Fitting a minibinder to beta-xylanase

Beta-xylanase cleaves the plant polysaccharide xylan, and its surface mixes aromatic rings with charged and hydrogen-bonding groups. A protein partner must cover the rings while compensating the polar groups for the water it displaces. Here the candidate is a helical minibinder of 63 residues.

Target sequence: MHKSKLHRLLLCLSIVLMSPFSLANETLSLKQAFSNDFYIGASLKAEFVDTSNHANKQLINREFNSVTSANMLKWGPLNPKANTFNFNSADNFVEFGALNNHYVVGHVLFWHNQTPKWVFQHNKHKLLNREQLLARMNERVKLLSKRYTNEIHAWDVVNETILSNGQWRNSKWIEIIGEDFAEQAFIIADKHLPKSTELIYNDFGMTAPGRRDAVVKMVKQMKAKGIRVDGIGMQAHWSLNSPSIAEIEKSIVAFANTGVDVHITELDIDVLPREKSQFGANTKLKLPMTKHNNPYADGLPQAVDMALAQRYKDIFELFLKHKKSIKRVTFWGVTDQDSWLNNWPIKGRTSYPLLFNRHGQAKAAYQQVIGLKKQPVASSTK

Starting binder: MTFDELLETMNRDQLDVHLYDQQRNLWYHVNYTAQDDDDPEDVEREKERLEENVQKVIEALEK

Modelled complex:
């Protein structure tokens, strides 16, 4: 792909897409409603950008102004062997974002999951040493920076390296690099990526006090050393009943107080039960399908749909309260059909975690979220 | 610190989150790590290790 052709196409499309007259005559979309608050994004599967007439393309462009690569930029999917690169879907994703003037997020530079064994090995029997692995990290970022210089606006640099109790994950990254792994990752990212590219630390369970406090400490220490960290990502894989709004707010405030942007990076709301003990005994990751563990196979009851709508309303009221700190809210998928929660922790379930149904139609949750921009923010009533 | 020693440092809320974490690690291994070029014996050994880790957290939660 020639970057100069892509840059000229982006400029032309941006001008056309930003027509004030067209925006004034259409139904309010998410990206329009929250345009003064934060980016509204979705994660994209490769099939959304590899299929020329995929129905989700129109929905994505109408409703969202940010896109995250769901899989195609992870180390394993992109570079499964040392001499093998799967650039086709990654290029299509970046091109789609550029042509449609999206805030484009790369996911993820360094993670303990979906990283091939060869990354850590000299050969089958010998791990790399610290300096060899740092060099390999450097070559990954250098290559991605050279290929996508200005087309990727943010990167999840490090994902999930802190445990719920605040200790470092004992991953191959920590084993080989040491406890400064995250610092070295951000140094390498800053070395090769433009100063305008947002560098993010991303993690789940960010309302857990031990993890929250450790992330705050890490970011403060990195900033004190002059290491650039621009954002903290809360994955926000949440449920109907947890975490509470107060727990979420405590973490948003704590992360904002480090002086970086807060990103909500992978939002979905799980409405299905989780069978914790059954999962440990079944190595196939496919538990018996029962009405108990797949209660909504035939449709979402209205009461649950309204609970989901209220949950999303409460969450977005909180996000609006903190809009000066929150740069982006990204959903992990586009429609309920696309959600990983249909297959985790149990394959073949029917989940309803997002704002659009399996037919691409707006749900009650969508109406409650967008309705916040048609009325005064709830905090103004105090 | 060993896996077992780590579990001993965690309270119930931390163990609940850690169970989720270990279940995700097993899930990613089963669904994304079993590549054509990987040694099947190494893939199976790692799966068994991850299954054992999940079970250890379940047992810690039951205490």
């Amino acid at each position: 792909m020639h970057k100069s052709k892509l840059h000229r196409l982006l400029l032309c499309l941006s001008i056309v897409l930003m027509s004030p007259f067209s925006l004034a005559n259409e139904t309010l979309s998410l990206k329009q409603a929250f345009s003064n608050d934060f980016y509204i994004g979705a994660s994209l599967k490769a099939e959304f950008v590899d299929t020329s007439n995929h129905a989700n393309k129109q929905l994505i462009n109408r409703e969202f102004n940010s896109v995250t690569s769901a899989n195609m930029l992870k180390w394993g999917p992109l570079n499964p062997k040392a001499n093998t690169f799967n650039f086709n879907s990654a290029d299509n994703f970046v091109e789609f974002g550029a042509l449609n003037n999206h805030y484009v997020v790369g996911h993820v530079l360094f993670w303990h999951n979906q990283t091939p064994k060869w990354v850590f090995q000299h050969n089958k029997h010998k791990l790399l040493n610290r300096e060899q692995l740092l060099a390999r990290m450097n070559e990954r970022v250098k290559l991605l920076s050279k290929r996508y210089t200005n087309e990727i606006h943010a990167w999840d640099v490090v994902n999930e390296t802190i445990l719920s109790n605040g200790q470092w994950r004992n991953s191959k990254w920590i084993e080989i690099i040491g406890e400064d792994f995250a610092e070295q990752a951000f140094i390498i990212a800053d070395k090769h990526l433009p100063k305008s590219t947002e560098l993010i630390y991303n993690d789940f369970g960010m309302t857990a006090p031990g993890r929250r406090d450790a992330v705050v400490k890490m970011v403060k220490q990195m900033k004190a050393k002059g290491i650039r960290v621009d954002g903290i990502g809360m994955q926000a894989h949440w449920s109907l009943n947890s975490p509470s709004i107060a727990e979420i707010e405590k973490s948003i405030v704590a992360f904002a107080n480090t002086g970086v942007d807060v990103h909500i990076t992978e939002l979905d709301i799980d409405v299905l039960p989780r069978e914790k003990s059954q999962f440990g005994a079944n190595t196939k990751l496919k538990l018996p399908m029962t009405k108990h563990n797949n209660p909504y196979a035939d449709g979402l009851p209205q009461a649950v749909d309204m609970a989901l709508a209220q949950r999303y309303k409460d969450i977005f009221e909180l996000f609006l309260k903190h809009k000066k700190s929150i740069k982006r809210v990204t959903f992990w998928g586009v429609t309920d059909q696309d959600s990983w929660l249909n297959n985790w922790p149990i394959k073949g379930r029917t989940s309803y975690p997002l704002l659009f149904n399996r037919h691409g139609q707006a749900k009650a949750a969508y109406q409650q979220v967008i309705g916040l921009k048609k009325q005064p923010v709830a905090s103004s009533t105090k | 610190m060993t896996f077992d020693e780590l579990l001993e440092t965690m309270n119930r809320d931390q163990l609940d989150v850690h169970l989720y974490d270990q279940q995700r690690n097993l899930w990613y291994h089963v669904n994304y790590t079993a590549q054509d070029d990987d040694d099947p014996e190494d893939v199976e050994r790692e799966k068994e290790r991850l299954e054992e880790n999940v079970q250890k957290v379940i047992e810690a939660l039951e205490k």

All structures are predicted, and the binding outcomes are computed from their interfaces rather than measured. Each mutant is built on and compared with the current lead, initially the starting binder.

The first mutation, M10P, replaces a methionine that lies in the loop between the binder's first two helices and rests against target N165. Predicted affinity falls sharply. Proline finds no steady partner, the binder shifts, and hydrogen bonds from binder T9 and Q14 to target N165 and S164 disappear. Either the lost methionine packing or proline's constrained backbone could be responsible.

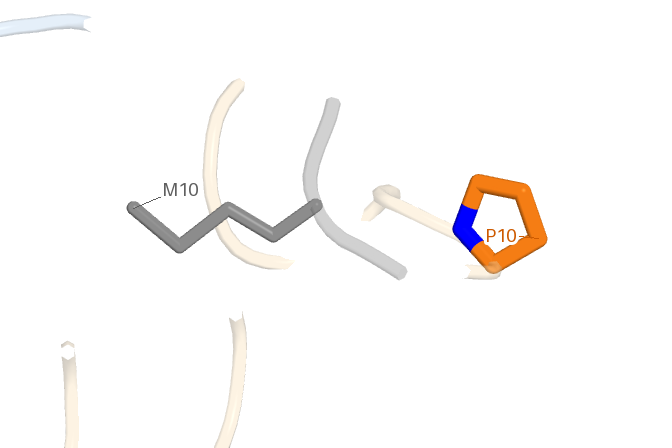
M10P, with the old binder overlaid on the new pose, the old side chain gray and the new one orange; target residues, otherwise blue, are too distant to appear. These views use one predicted model apiece and draw its polar contacts as dashes; only those that persist from model to model count as bonds in the text.

D21A removes a carboxylate from the binder's second helix, where it forms a salt bridge with target R169 and touches F204. The modelled interaction gets weaker. Alanine still reaches F204 but cannot pair with the arginine, which suggests that the charge matters.

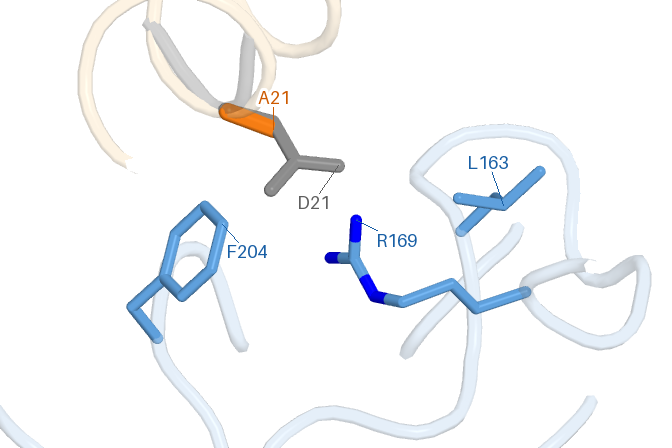
D21A beside target L163, R169 and F204.

In the third helix, E51I exchanges a glutamate that hydrogen-bonds to target T283 for a branched hydrocarbon. The mutant comes out ahead in the prediction and becomes the current lead. Isoleucine makes no steady target contact, but salt bridges appear from binder D16 to target R274 and from binder E48 to target K284. The benefit may therefore be indirect.

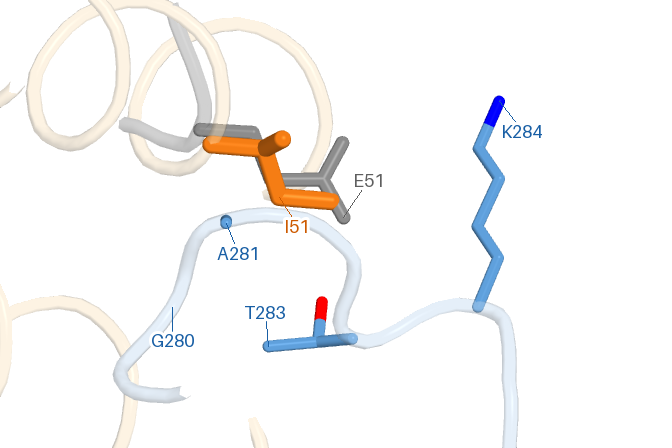
E51I near target G280, A281, T283 and K284.

M10S places a small polar residue at the loop position where methionine meets target N165. It underperforms in silico by a wide margin. Serine holds no lasting contact, the binder moves again, and its T9 loses the hydrogen bond to N165. Since serine lacks proline's backbone constraint, the likelier common cause is the missing methionine, which seems to hold this end in register.

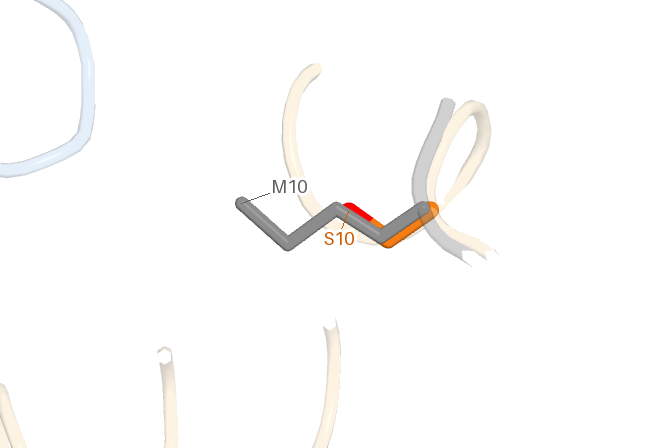
M10S, with the old binder overlaid on the new pose and no target residue near enough to draw.

Q14D alters a glutamine early in the second helix that lies against target S164 and N165 and makes a backbone hydrogen bond to S164. Predicted affinity falls. The backbone bond survives, but the packing is lost, as is the distant salt bridge from binder E48. Aspartate is probably too short to cover the same surface.

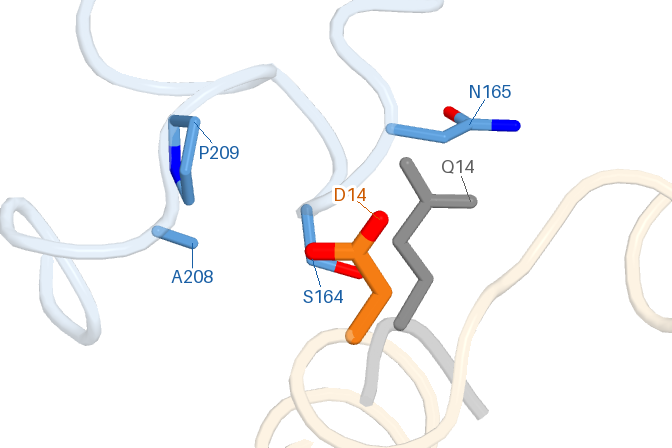
Q14D with target S164, N165, A208 and P209.

V17L/R24K changes two residues of the second helix. The valine touches target S164, while the arginine pairs with target E160 amid F204, W340 and W344. The modelled interaction gets stronger, and both mutations join E51I in the current lead. Leucine retains S164 and lysine retains E160 and W344, although binder E48 loses its salt bridge. These contacts do not explain the gain, and neither mutation can be credited alone.

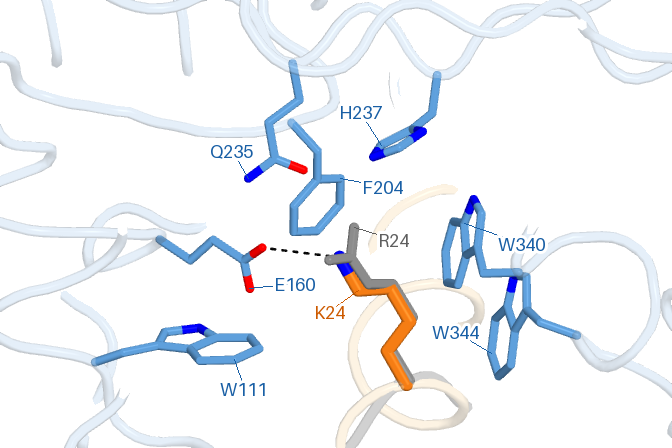
R24K among target W111, E160, F204, W340 and W344.

Farther along that helix, Y32F takes the hydroxyl off a tyrosine that leans on target Q114. Predicted affinity is essentially unchanged, so tyrosine stays. Phenylalanine makes the same contact, suggesting that the ring suffices, while a hydrogen bond from binder N31 to target K347 vanishes without evident cost.

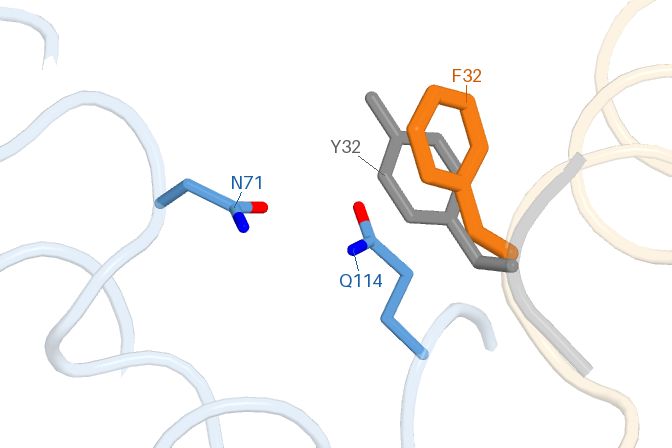
Y32F beside target N71 and Q114.

D36Y replaces an aspartate at the end of the second helix that has no steady target partner. Predicted affinity rises, and the mutation is carried forward. Tyrosine settles against target G76, P77, P80 and P116, and binder T33 gains a hydrogen bond to the backbone of target Q114. Proline rings pair well with aromatic faces, so the added packing plausibly accounts for the improvement.

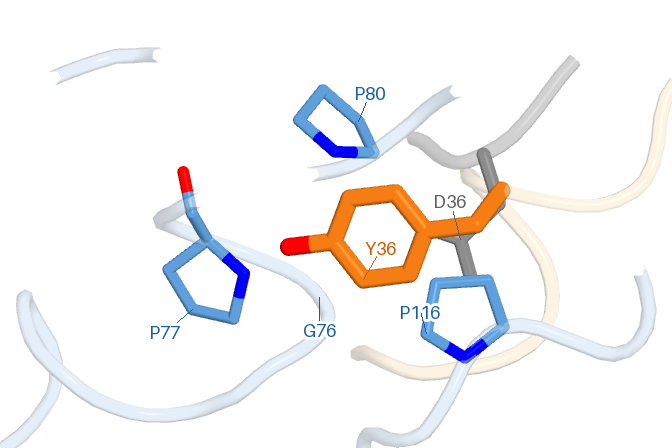
D36Y with target G76, P77, P80 and P116.

N25Y puts a tyrosine in the middle of the same helix, where asparagine hydrogen-bonds to target H112 and N113. The mutant draws level in the prediction and is not kept. Both bonds are lost, but the ring lies against H112, perhaps an even trade of polar bonding for packing.

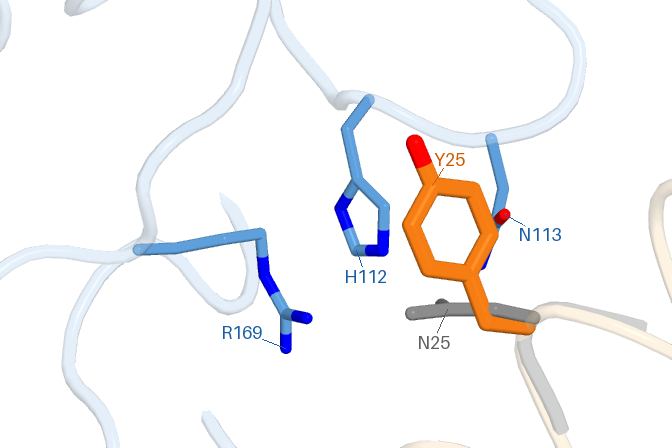
N25Y near target H112, N113 and R169.

E62I changes a glutamate late in the third helix that makes no consistent contact with the target. The modelled interaction holds steady, and the current lead stands. Isoleucine is equally unengaged, as expected of a position outside the interface.

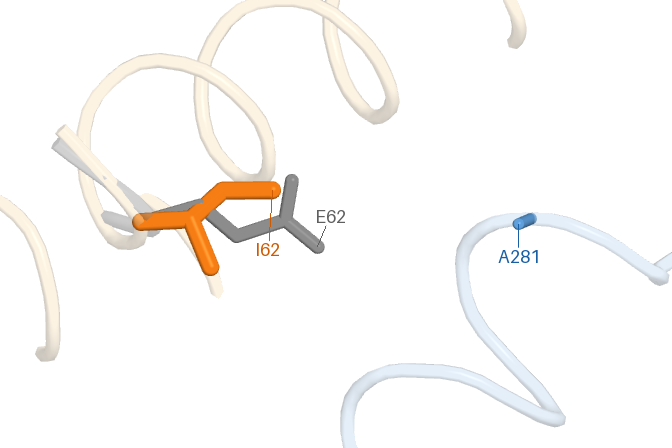
E62I with target A281.

D37E lengthens an acidic residue in the loop after the second helix, where it only grazes target K117. The mutant performs about equally in silico and is set aside. Glutamate contacts K117 and hydrogen-bonds to its backbone, and binder D38 pairs with target K81. Such peripheral polar contacts may scarcely repay the cost of shedding water.

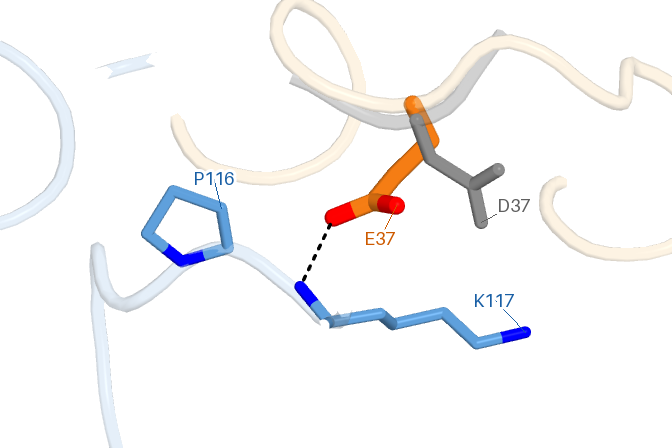
D37E beside target P116 and K117.

In the second helix, D16K/Y28H reverses the charge of an aspartate that now just brushes target R274 and shrinks a ring lying against target W111, N113 and Q114. Predicted affinity hardly moves, and neither mutation is retained. Lysine has no steady partner, while histidine keeps W111 and N113 and hydrogen-bonds to Q114. Both may be tolerated, or their effects may cancel.

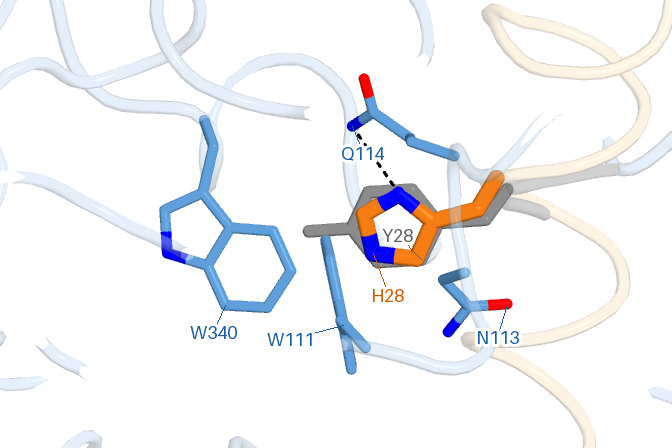
Y28H among target W111, N113, Q114 and W340.

D21Y substitutes a large aromatic for the aspartate that pairs with target R169 and touches F204. The mutant comes out far behind in the prediction. Tyrosine hydrogen-bonds to target H112 and R169 and contacts L163 and F204, yet the salt bridge is gone. As with alanine, the missing charge is the likely cause, and the extra bulk may add strain.

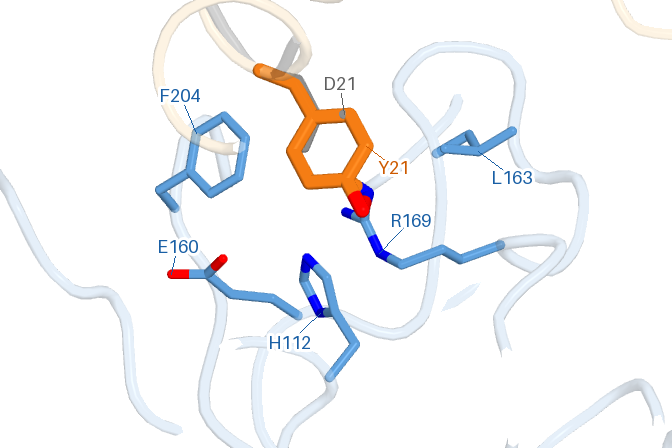
D21Y with target H112, E160, L163, R169 and F204.

The best design overall is V17L/R24K/D36Y/E51I, which far outperforms the starting binder in silico and has a confidently predicted interface.

Final binder: MTFDELLETMNRDQLDLHLYDQQKNLWYHVNYTAQYDDDPEDVEREKERLIENVQKVIEALEK

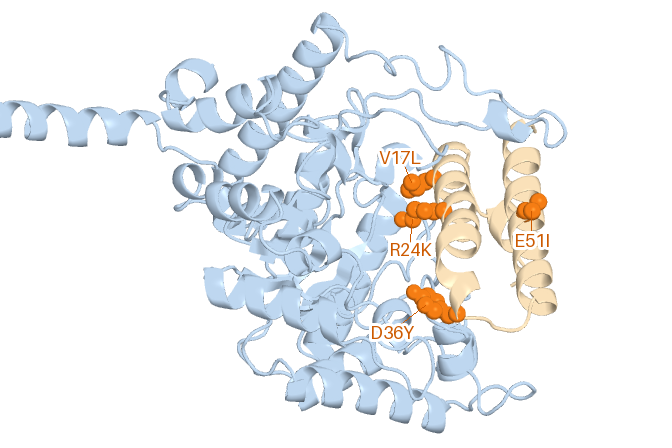
The final complex, with the target pale blue, the binder pale orange and the side chains that differ from the start as orange spheres.

The predictions favor a long helix that presents complementary charges among nonpolar side chains. Binder position 21 calls for a small acid facing target R169, and position 24 carries a base facing target E160, with lysine favored together with leucine at 17. Around them, binder Y20, W27 and Y28 cover the target's aromatic F204, W344, W340 and W111, although positions 20 and 27 remain untested. At one end, binder M10 and Q14 hold the target's S164–N165 loop; at the other, a tyrosine at 36 covers a proline-rich patch. Isoleucine is preferred to glutamate at 51 for less clear reasons.

Binder positions 25, 32, 37 and 62 accept the mutations tried without predicted gain. The changes to avoid are proline or serine at 10, aspartate at 14, and loss of the carboxylate at 21, even for a side chain that touches more of the target.